Biochemist: The target is an X8 domain-containing protein from Liliopsida.

Its sequence: MASHAGRLLLLLALAAALAGRSEGAWCVCRPDLPDATLQRTLDYACGSAADCKPIQRNAACFAPDTVKAHCSYAVNSYYQRSGQNPLACVFSSTAVISSTDPSTNGCKYPATPRIVEH

The starting nanobody: QVQLQESGGGLVQAGGSLRLSCAASGSSSSTPVEGWYRQAPGKQRELLASIFGNGNTPYADSVKDRFTISRDNAKNTVYLQINSLKPEDTAVYYCNSITGSRGREAHRYWGQGTQVTVSS

Predicted structure:
């Protein structure tokens, strides 16, 4: 495909492939669920692959001190540390993938963990 | 270093079953997240199932009622039981391991793949 139309189609295909790579994707807890449900998800993530030190008292992501906010931080940490595995954001239907950066002033969510390929 | 070796693929009739194995060798200081993927010719690699350190095993919708992932920690081996196979399940099946880290770094390993061919 050496025509201008062929080159345009290739560029569009490359752009679609990049857009589909989930770059900058985050995992966040559903805000419409009860705190008790989200607490279980939060505890699961923190007891497994998440790094939950940032949501401890006196840490950068402790505020706001709500289950919803802490749940979102924890599931995202879990998701990024799992290499953005699409199945790492299921949490029994309590979490969803977001293309919007959930970071707030003072609390930075991980977005692109360093992954060493072997 | 971690090395992964898949086995258990082969030719099977539609409706049949296979048990795929992913034996890990080497060492890791953390509990890995392991998964099974497949890739058919000309298609994108597709994540099928994962098994997490706490035993949670999510599945892709396309396979959730037919495939079962499991782990034998004593043998350091992850299995994928694939039942009710259809011709569209024909693919190279890969296992993958991501060793989580307390820091900002994770290490991803892949096996060489095992061919599954489902005849009608």
């Amino acid at each position: 495909m050496a025509s201008h139309a062929g080159r345009l189609l290739l560029l569009l295909a490359l752009a679609a492939a990049l857009a589909g790579r989930s770059e900058g994707a985050w995992c966040v807890c559903r805000p419409d669920l009860p705190d008790a449900t989200l607490q279980r998800t939060l505890d699961y993530a923190c007891g497994s692959a998440a790094d939950c030190k940032p949501i401890q008292r006196n840490a950068a992501c402790f505020a706001p001190d709500t289950v919803k906010a802490h749940c979102s931080y924890a599931v995202n940490s879990y998701y990024q540390r799992s290499g953005q595995n699409p199945l790492a954001c299921v949490f029994s239907s309590t979490a969803v993938i977001s293309s919007t950066d959930p970071s707030t002033n003072g609390c930075k969510y991980p977005a692109t963990p360093r992954i060493v390929e072997h | 270093q971690v090395q992964l070796q898949e086995s258990g693929g082969g030719l099977v009739q539609a409706g049949g079953s296979l048990r795929l194995s992913c034996a890990a060798s080497g060492s890791s200081s953390s509990t890995p997240v392991e998964g099974w993927y497949r890739q058919a010719p000309g298609k994108q690699r597709e994540l099928l199932a994962s098994i997490f350190g706490n035993g949670n095993t999510p599945y892709a919708d396309s396979v959730k009622d037919r495939f079962t992932i499991s782990r034998d920690n004593a043998k350091n081996t992850v299995y994928l039981q694939i039942n009710s196979l259809k011709p569209e399940d024909t693919a190279v099946y890969y296992c993958n391991s991501i060793t989580g880290s307390r820091g900002r770094e994770a290490h991803r390993y892949w096996g060489q793949g095992t061919q599954v061919t489902v005849s009608s």

Structural biologist: Every structure and every verdict on binding here is computed, not measured.

Biochemist: Numbering sequentially along each chain, what does the nanobody's N54G+G103D, in CDR2 and CDR3, do?

Structural biologist: It is predicted to be harmless, with no real gain. The starting design has no reliable placement on the target, and neither new residue finds a lasting contact. The start remains the current lead.

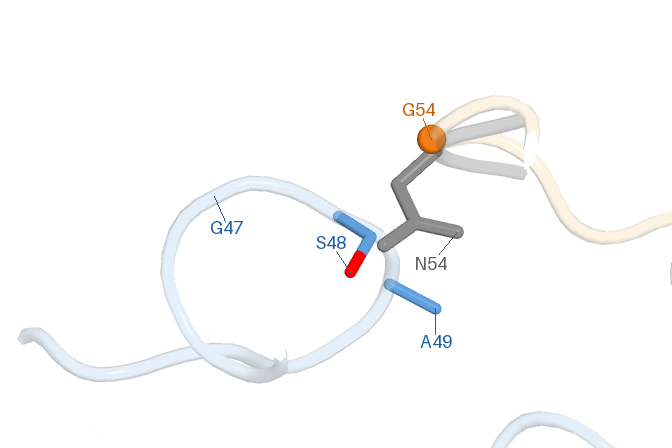
N54G near target G47, S48 and A49, with the old side chain gray, the new one orange and target residues blue. The close-ups each come from a single predicted structure, whose polar contacts are dashed; the text goes by what most predictions agree on, which may be fewer bonds.

Biochemist: What about A106S, in CDR3?

Structural biologist: This too is predicted to be harmless. The added hydroxyl leaves the binding position unresolved, and the current lead stays.

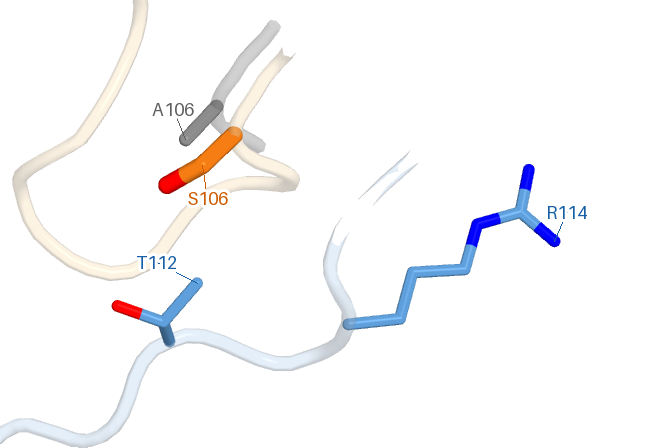
A106S with target T112 and R114.

Biochemist: And P58V+Y59W, in CDR2?

Structural biologist: The predicted effect is neutral. Removing a proline and enlarging the neighboring ring gives no dependable pose, so neither replacement is kept.

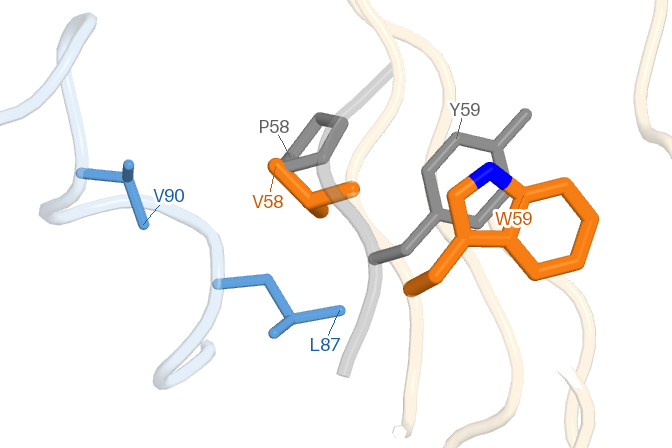
P58V+Y59W with target L87 and V90.

Biochemist: How does V33I+G103S, in CDR1 and CDR3, fare?

Structural biologist: It is predicted to be harmless but no improvement. With the nanobody still unplaced, there are no trustworthy contacts to interpret, and we stay with the start.

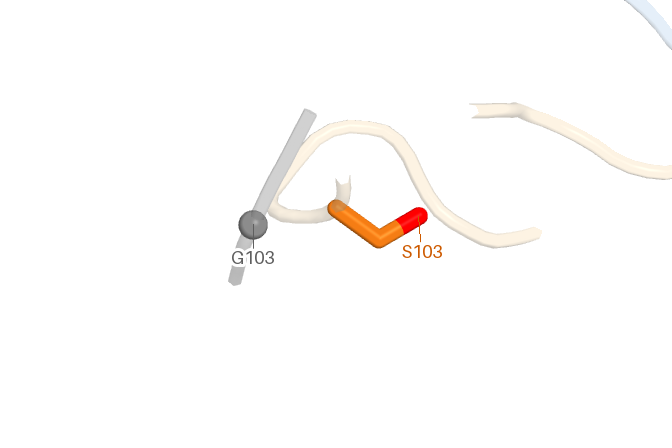
G103S, with no target residue close enough to be drawn.

Biochemist: What happens with P58E+A106S?

Structural biologist: That pair is predicted to be helpful and becomes the current lead. A defined pose appears, with E58 against target L87 and V90, while the backbone of S106 hydrogen-bonds to that of R114 and V116 in the target's tail. Since A106S alone made no difference, P58E seems to matter, at least alongside it. Glutamate may suit this nonpolar patch through its methylene groups.

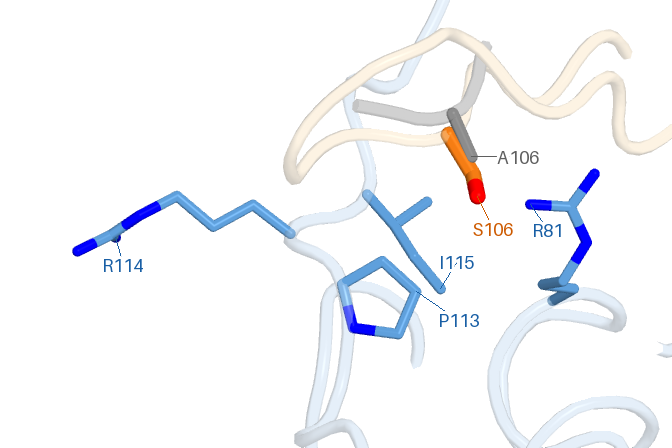
A106S with target R81, P113, R114 and I115.

Biochemist: On that background, what does P32M in CDR1 do?

Structural biologist: It is predicted to be very helpful, and the current lead takes it on. The proline had no lasting contact, whereas methionine nestles among target A49, Y78, R81 and S82. Its long, flexible, nonpolar side chain probably fills the space between a loop and a helix.

Nearby contacts rearrange. Binder I98 meets target S82, and binder R104 and S106 form hydrogen bonds with target R81. Binder V33, N54 and N56 give up contacts with target S82, S48 and Y44, respectively.

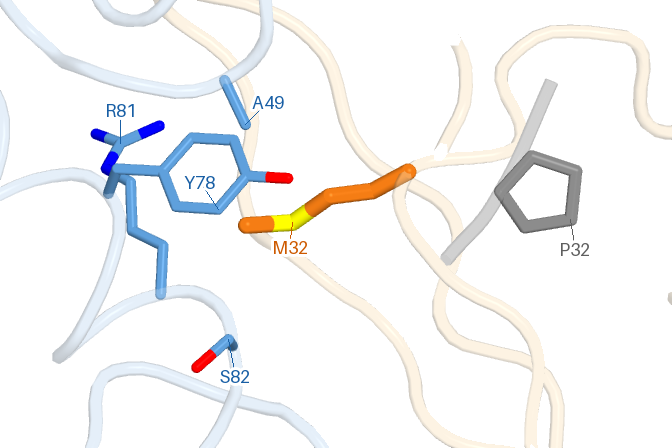
P32M with target A49, Y78, R81 and S82.

Biochemist: What about M32F+F52Y, in CDR1 and CDR2?

Structural biologist: The prediction is strongly harmful. Of methionine's partners, F32 retains only target R81, perhaps because a rigid ring cannot follow the same path. Binder residue 52 keeps target Y78 but trades A88 for A49. Either replacement could be responsible, and both are dropped.

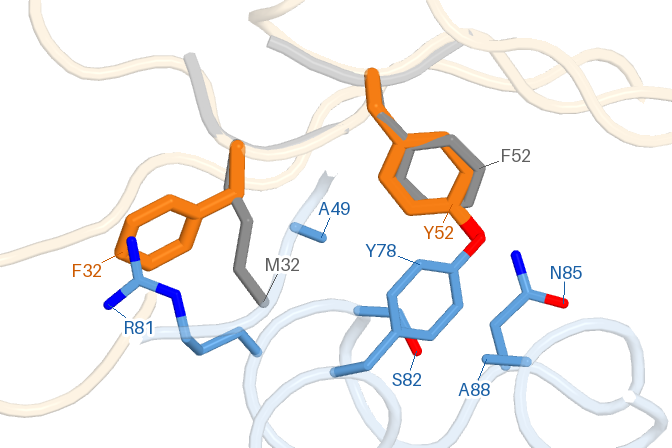
M32F+F52Y with target A49, Y78, R81, S82 and A88.

Biochemist: And S106M+R108Y, both in CDR3?

Structural biologist: These are predicted to be very harmful, so the current lead stands. M106 lacks serine's hydrogen bond to the target's R81 backbone, and Y108 cannot make arginine's salt bridge with target E117. Backbone pairing with the tail persists, but the pose shifts. Losing those polar side-chain links may outweigh a new salt bridge between binder E105 and target R114.

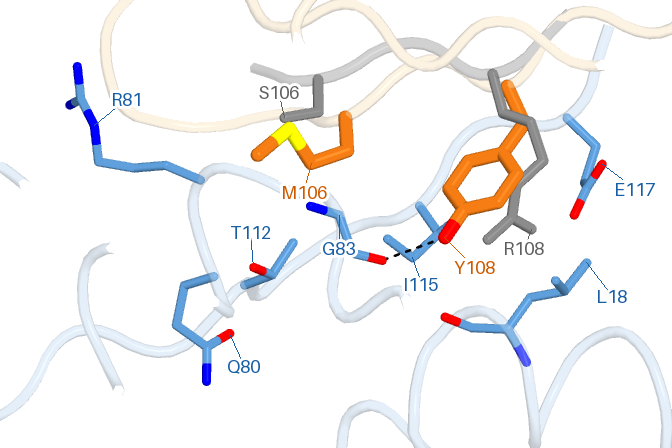
S106M+R108Y with target R81, G83, T112, I115 and E117.

Biochemist: How does M32L+F52T compare?

Structural biologist: It is predicted to be markedly harmful and is set aside. Leucine is nonpolar like methionine, but shorter and branched, and it touches only target R81. T52 gains a hydrogen bond to target S48 and stays by Y78, but loses A88. Reduced packing at either position could explain the drop.

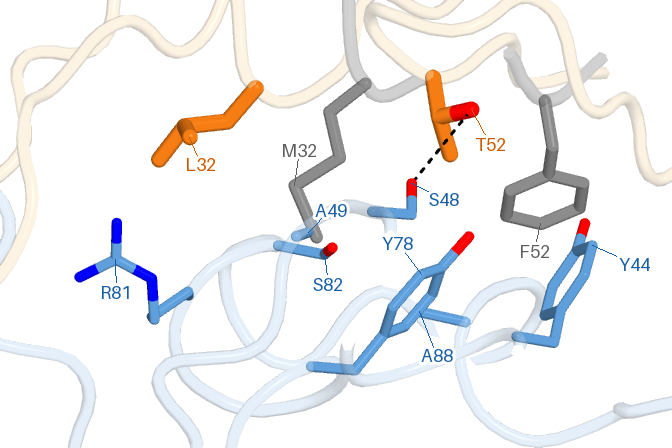
M32L+F52T with target S48, A49, Y78, R81, S82 and A88.

Biochemist: What comes of F52D+G53Y, in CDR2?

Structural biologist: A strongly harmful prediction, so neither is kept. D52 leaves target Y78 and A88 for L87, putting a charge beside nonpolar surface, which is probably costly. Y53 leans on target Y44, which glycine only grazed, but binder N54 loses its own contact there.

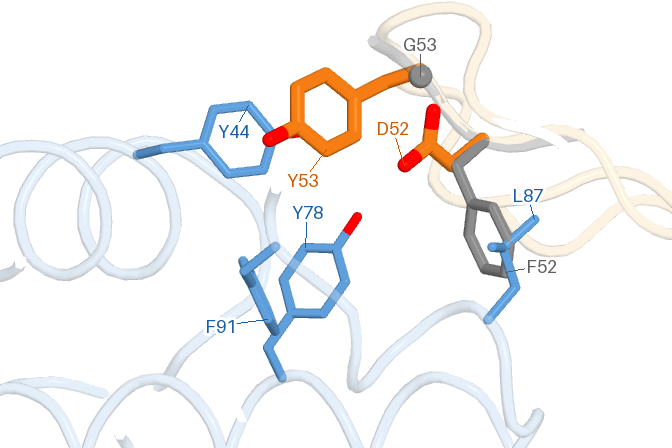
F52D+G53Y with target Y44, Y78 and L87.

Biochemist: What does G100L+G103D do in CDR3?

Structural biologist: It is predicted to be helpful, and both replacements enter the current lead. L100 rests on target A49, which glycine scarcely reached, while D103 has no persistent target contact. Binder R104 gains hydrogen bonds to the backbone of target S48 and A50, though binder R108 loses one to target G83. Added packing and a better-placed arginine may explain the gain, but we cannot credit either replacement alone.

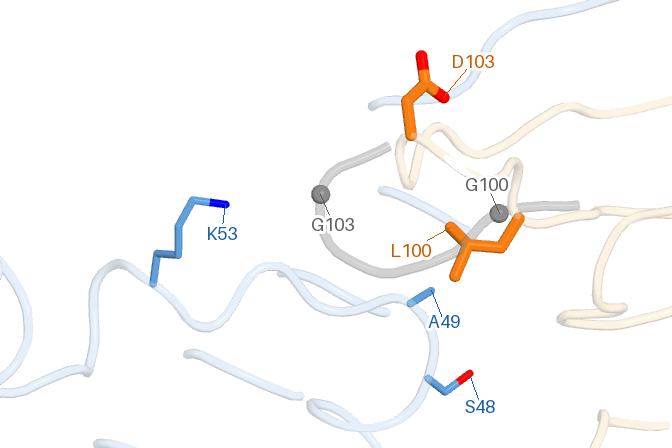
G100L+G103D with target S48, A49 and K53.

Biochemist: And I98W+R104W, in the same loop?

Structural biologist: Predicted to be very harmful, and not retained. W98 keeps target S82 and I115 and adds G83, but W104 merely lies against target R81, without arginine's hydrogen bonds. Binder M32 also loses target Y78 and S82, suggesting that the bulky rings disturb neighboring packing.

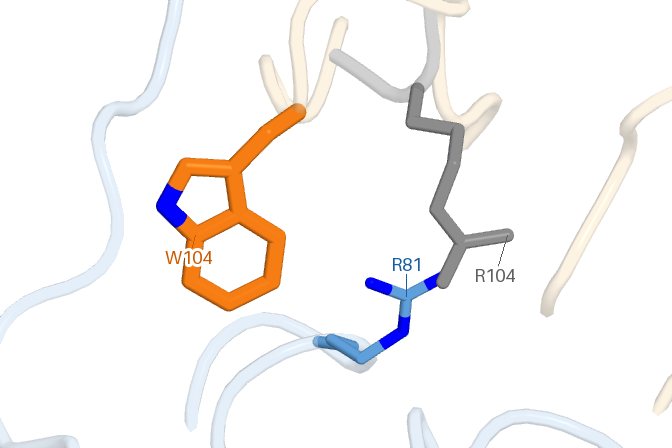
R104W with target R81.

Biochemist: What about M32A+S106A?

Structural biologist: The pair is predicted to be severely harmful, leaving the current lead unchanged. A32 only brushes the site methionine occupied. A106 still pairs with the target's tail through its backbone, but has no hydroxyl to bond with the target's R81 backbone. Both losses plausibly contribute.

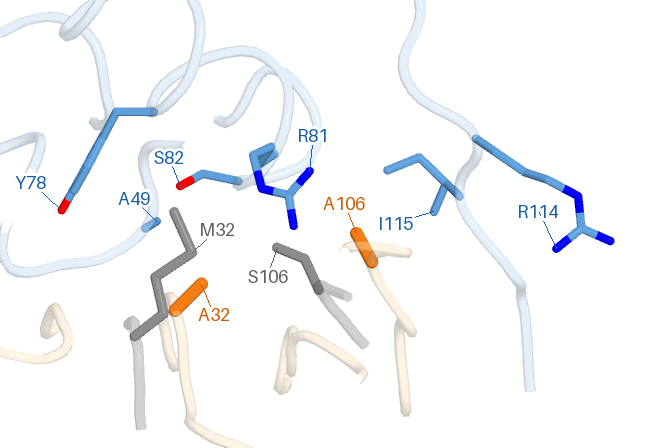
M32A+S106A with target A49, Y78, R81, S82, R114 and I115.

Biochemist: How does I98L fare alone?

Structural biologist: It is predicted to be strongly harmful, so isoleucine stays. Both isomers touch target S82 and I115, so those contacts don't explain it. Elsewhere, binder L100 loses target A49, binder R104 its bond to target S48, and binder S106 its packing with target R81. Isoleucine's branching next to the backbone may help hold CDR3 in shape.

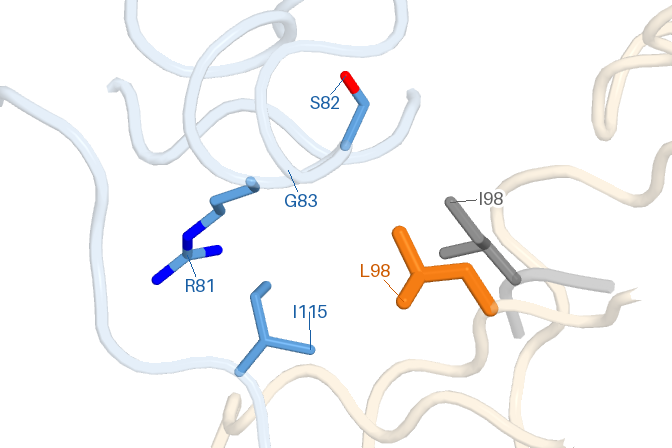
I98L with target R81, S82, G83 and I115.

Biochemist: And L100M+R104E?

Structural biologist: This mutant is also predicted to be very harmful and is dropped. Binder residue 100 moves from target A49 to R81. Although R104 sat near the like-charged target R81, reversing its charge brings no salt bridge. E104 instead lies near the target's acidic D51, where repulsion is likely, and arginine's hydrogen bonds are gone.

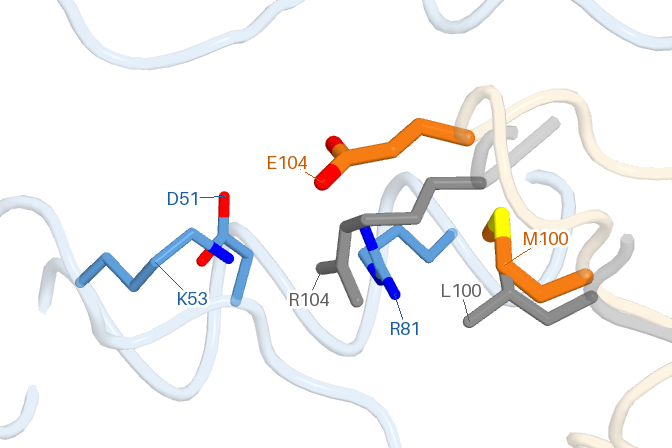
L100M+R104E with target D51, K53 and R81.

Biochemist: What happens with F52Y+E58G?

Structural biologist: It is predicted to be substantially harmful, and the current lead holds. Y52 keeps target A88, adds a hydrogen bond to its backbone and touches Y78. G58, however, loses target V90 and hardly reaches L87. That lost packing is a plausible cause, though tyrosine at 52 also appeared in an earlier harmful pair and may share the blame.

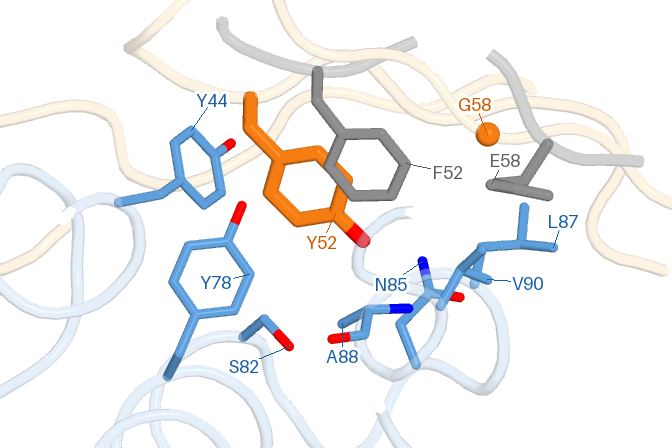
F52Y+E58G with target Y78, L87, A88 and V90.

Biochemist: What about M32G alone?

Structural biologist: The predicted effect is very harmful, so methionine stays. Glycine keeps no stable contact with the target, and binder R104 loses its bonds to target S48 and A50. This single replacement suggests that M32 both fills its own site and supports the placement of CDR3.

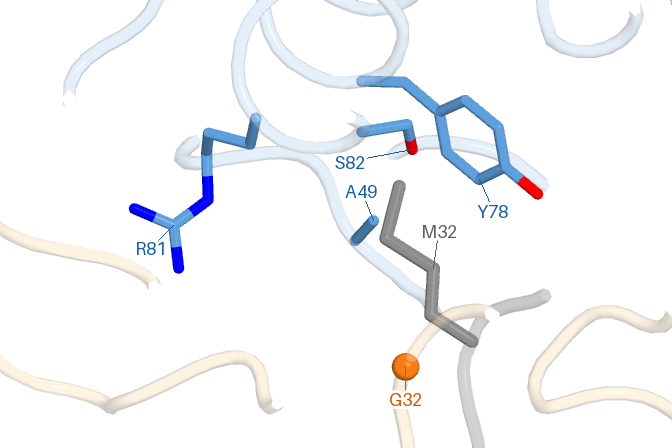
M32G with target A49, Y78, R81 and S82.

Biochemist: And R104N?

Structural biologist: It is predicted to be harmful, though less drastically, and is not kept. Asparagine hydrogen-bonds to target R81 and removes the like-charge pairing, but the bonds to the target's S48 and A50 backbone disappear. Arginine's reach and hydrogen-bond donors appear to be worth more than any repulsion costs.

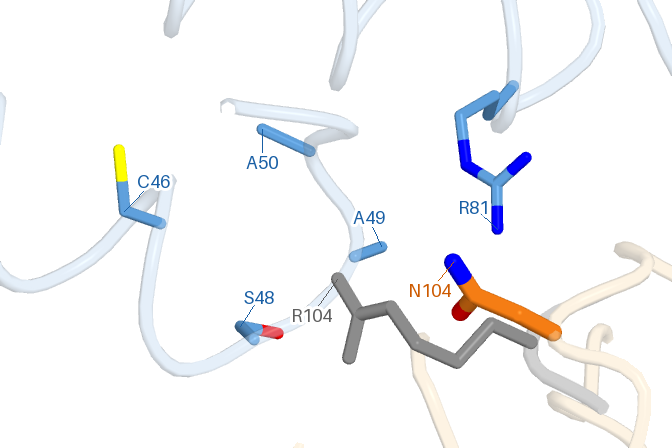
R104N with target S48, A49, A50 and R81.

Biochemist: What does F52L+I98G do?

Structural biologist: It is predicted to be severely harmful and is discarded. F52 had rested on target A88, and I98 on target S82 and I115, but the mutant has no reliable pose at all. Shrinking both side chains may remove too much support, though their shares cannot be separated.

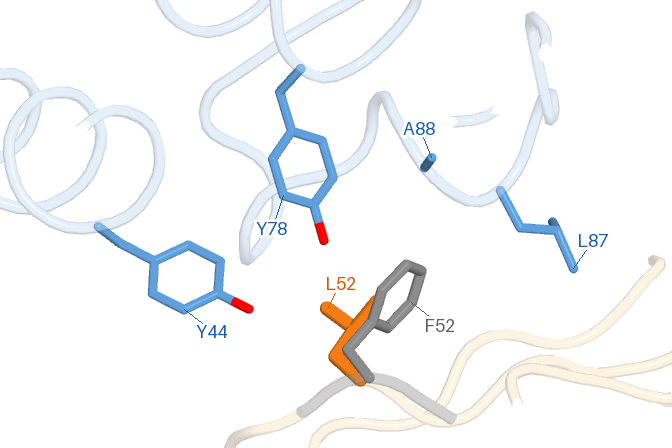
F52L, laid onto the earlier design's pose, with target Y44, Y78, L87 and A88.

Biochemist: Which design is best overall?

Structural biologist: The one carrying P32M+P58E+G100L+G103D+A106S. It is predicted to bind far better than the start, with a confidently modelled interface.

Its sequence: QVQLQESGGGLVQAGGSLRLSCAASGSSSSTMVEGWYRQAPGKQRELLASIFGNGNTEYADSVKDRFTISRDNAKNTVYLQINSLKPEDTAVYYCNSITLSRDRESHRYWGQGTQVTVSS

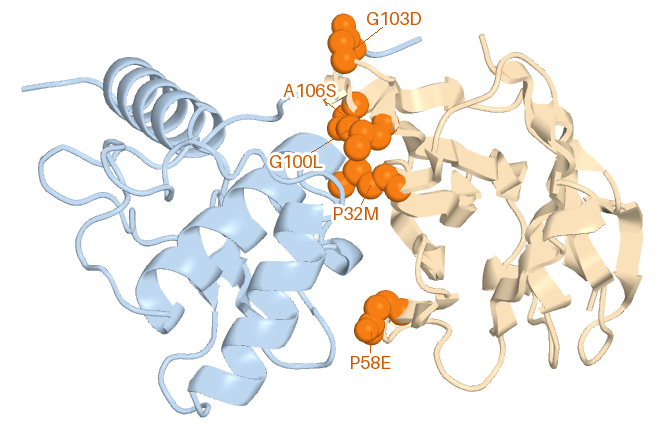
The final complex, with the target pale blue, the binder pale orange and side chains that differ from the start as orange spheres.

Biochemist: So what does this target want from a binder?

Structural biologist: The predictions favor a long, flexible, nonpolar side chain at binder position 32, where methionine meets target A49, Y78, R81 and S82. In CDR3 they favor isoleucine at 98, against target S82 and I115, and arginine at 104, reaching the backbone of target S48 and A50. Single replacements support those three choices.

The rest is less certain, because those positions changed in pairs or not at all. Binder residues 106 to 109 run along the target's tail, with backbone bonds to V116 and H118. A small hydroxyl at 106 suits the target's R81 backbone, and a positive charge at 108 suits target E117. Leucine at 100 covers target A49. Binder L47, S50, F52 and E58 cover the target stretch from N85 to V90, where phenylalanine at 52 and glutamate at 58 are favored.

The predictions argue against shrinking residue 32, changing the branching at 98, or losing arginine at 104. Pairs that put a rigid ring at 32, bulky rings in CDR3, or an acid at 52 or 104 also fare poorly in the models, even when they add new contacts.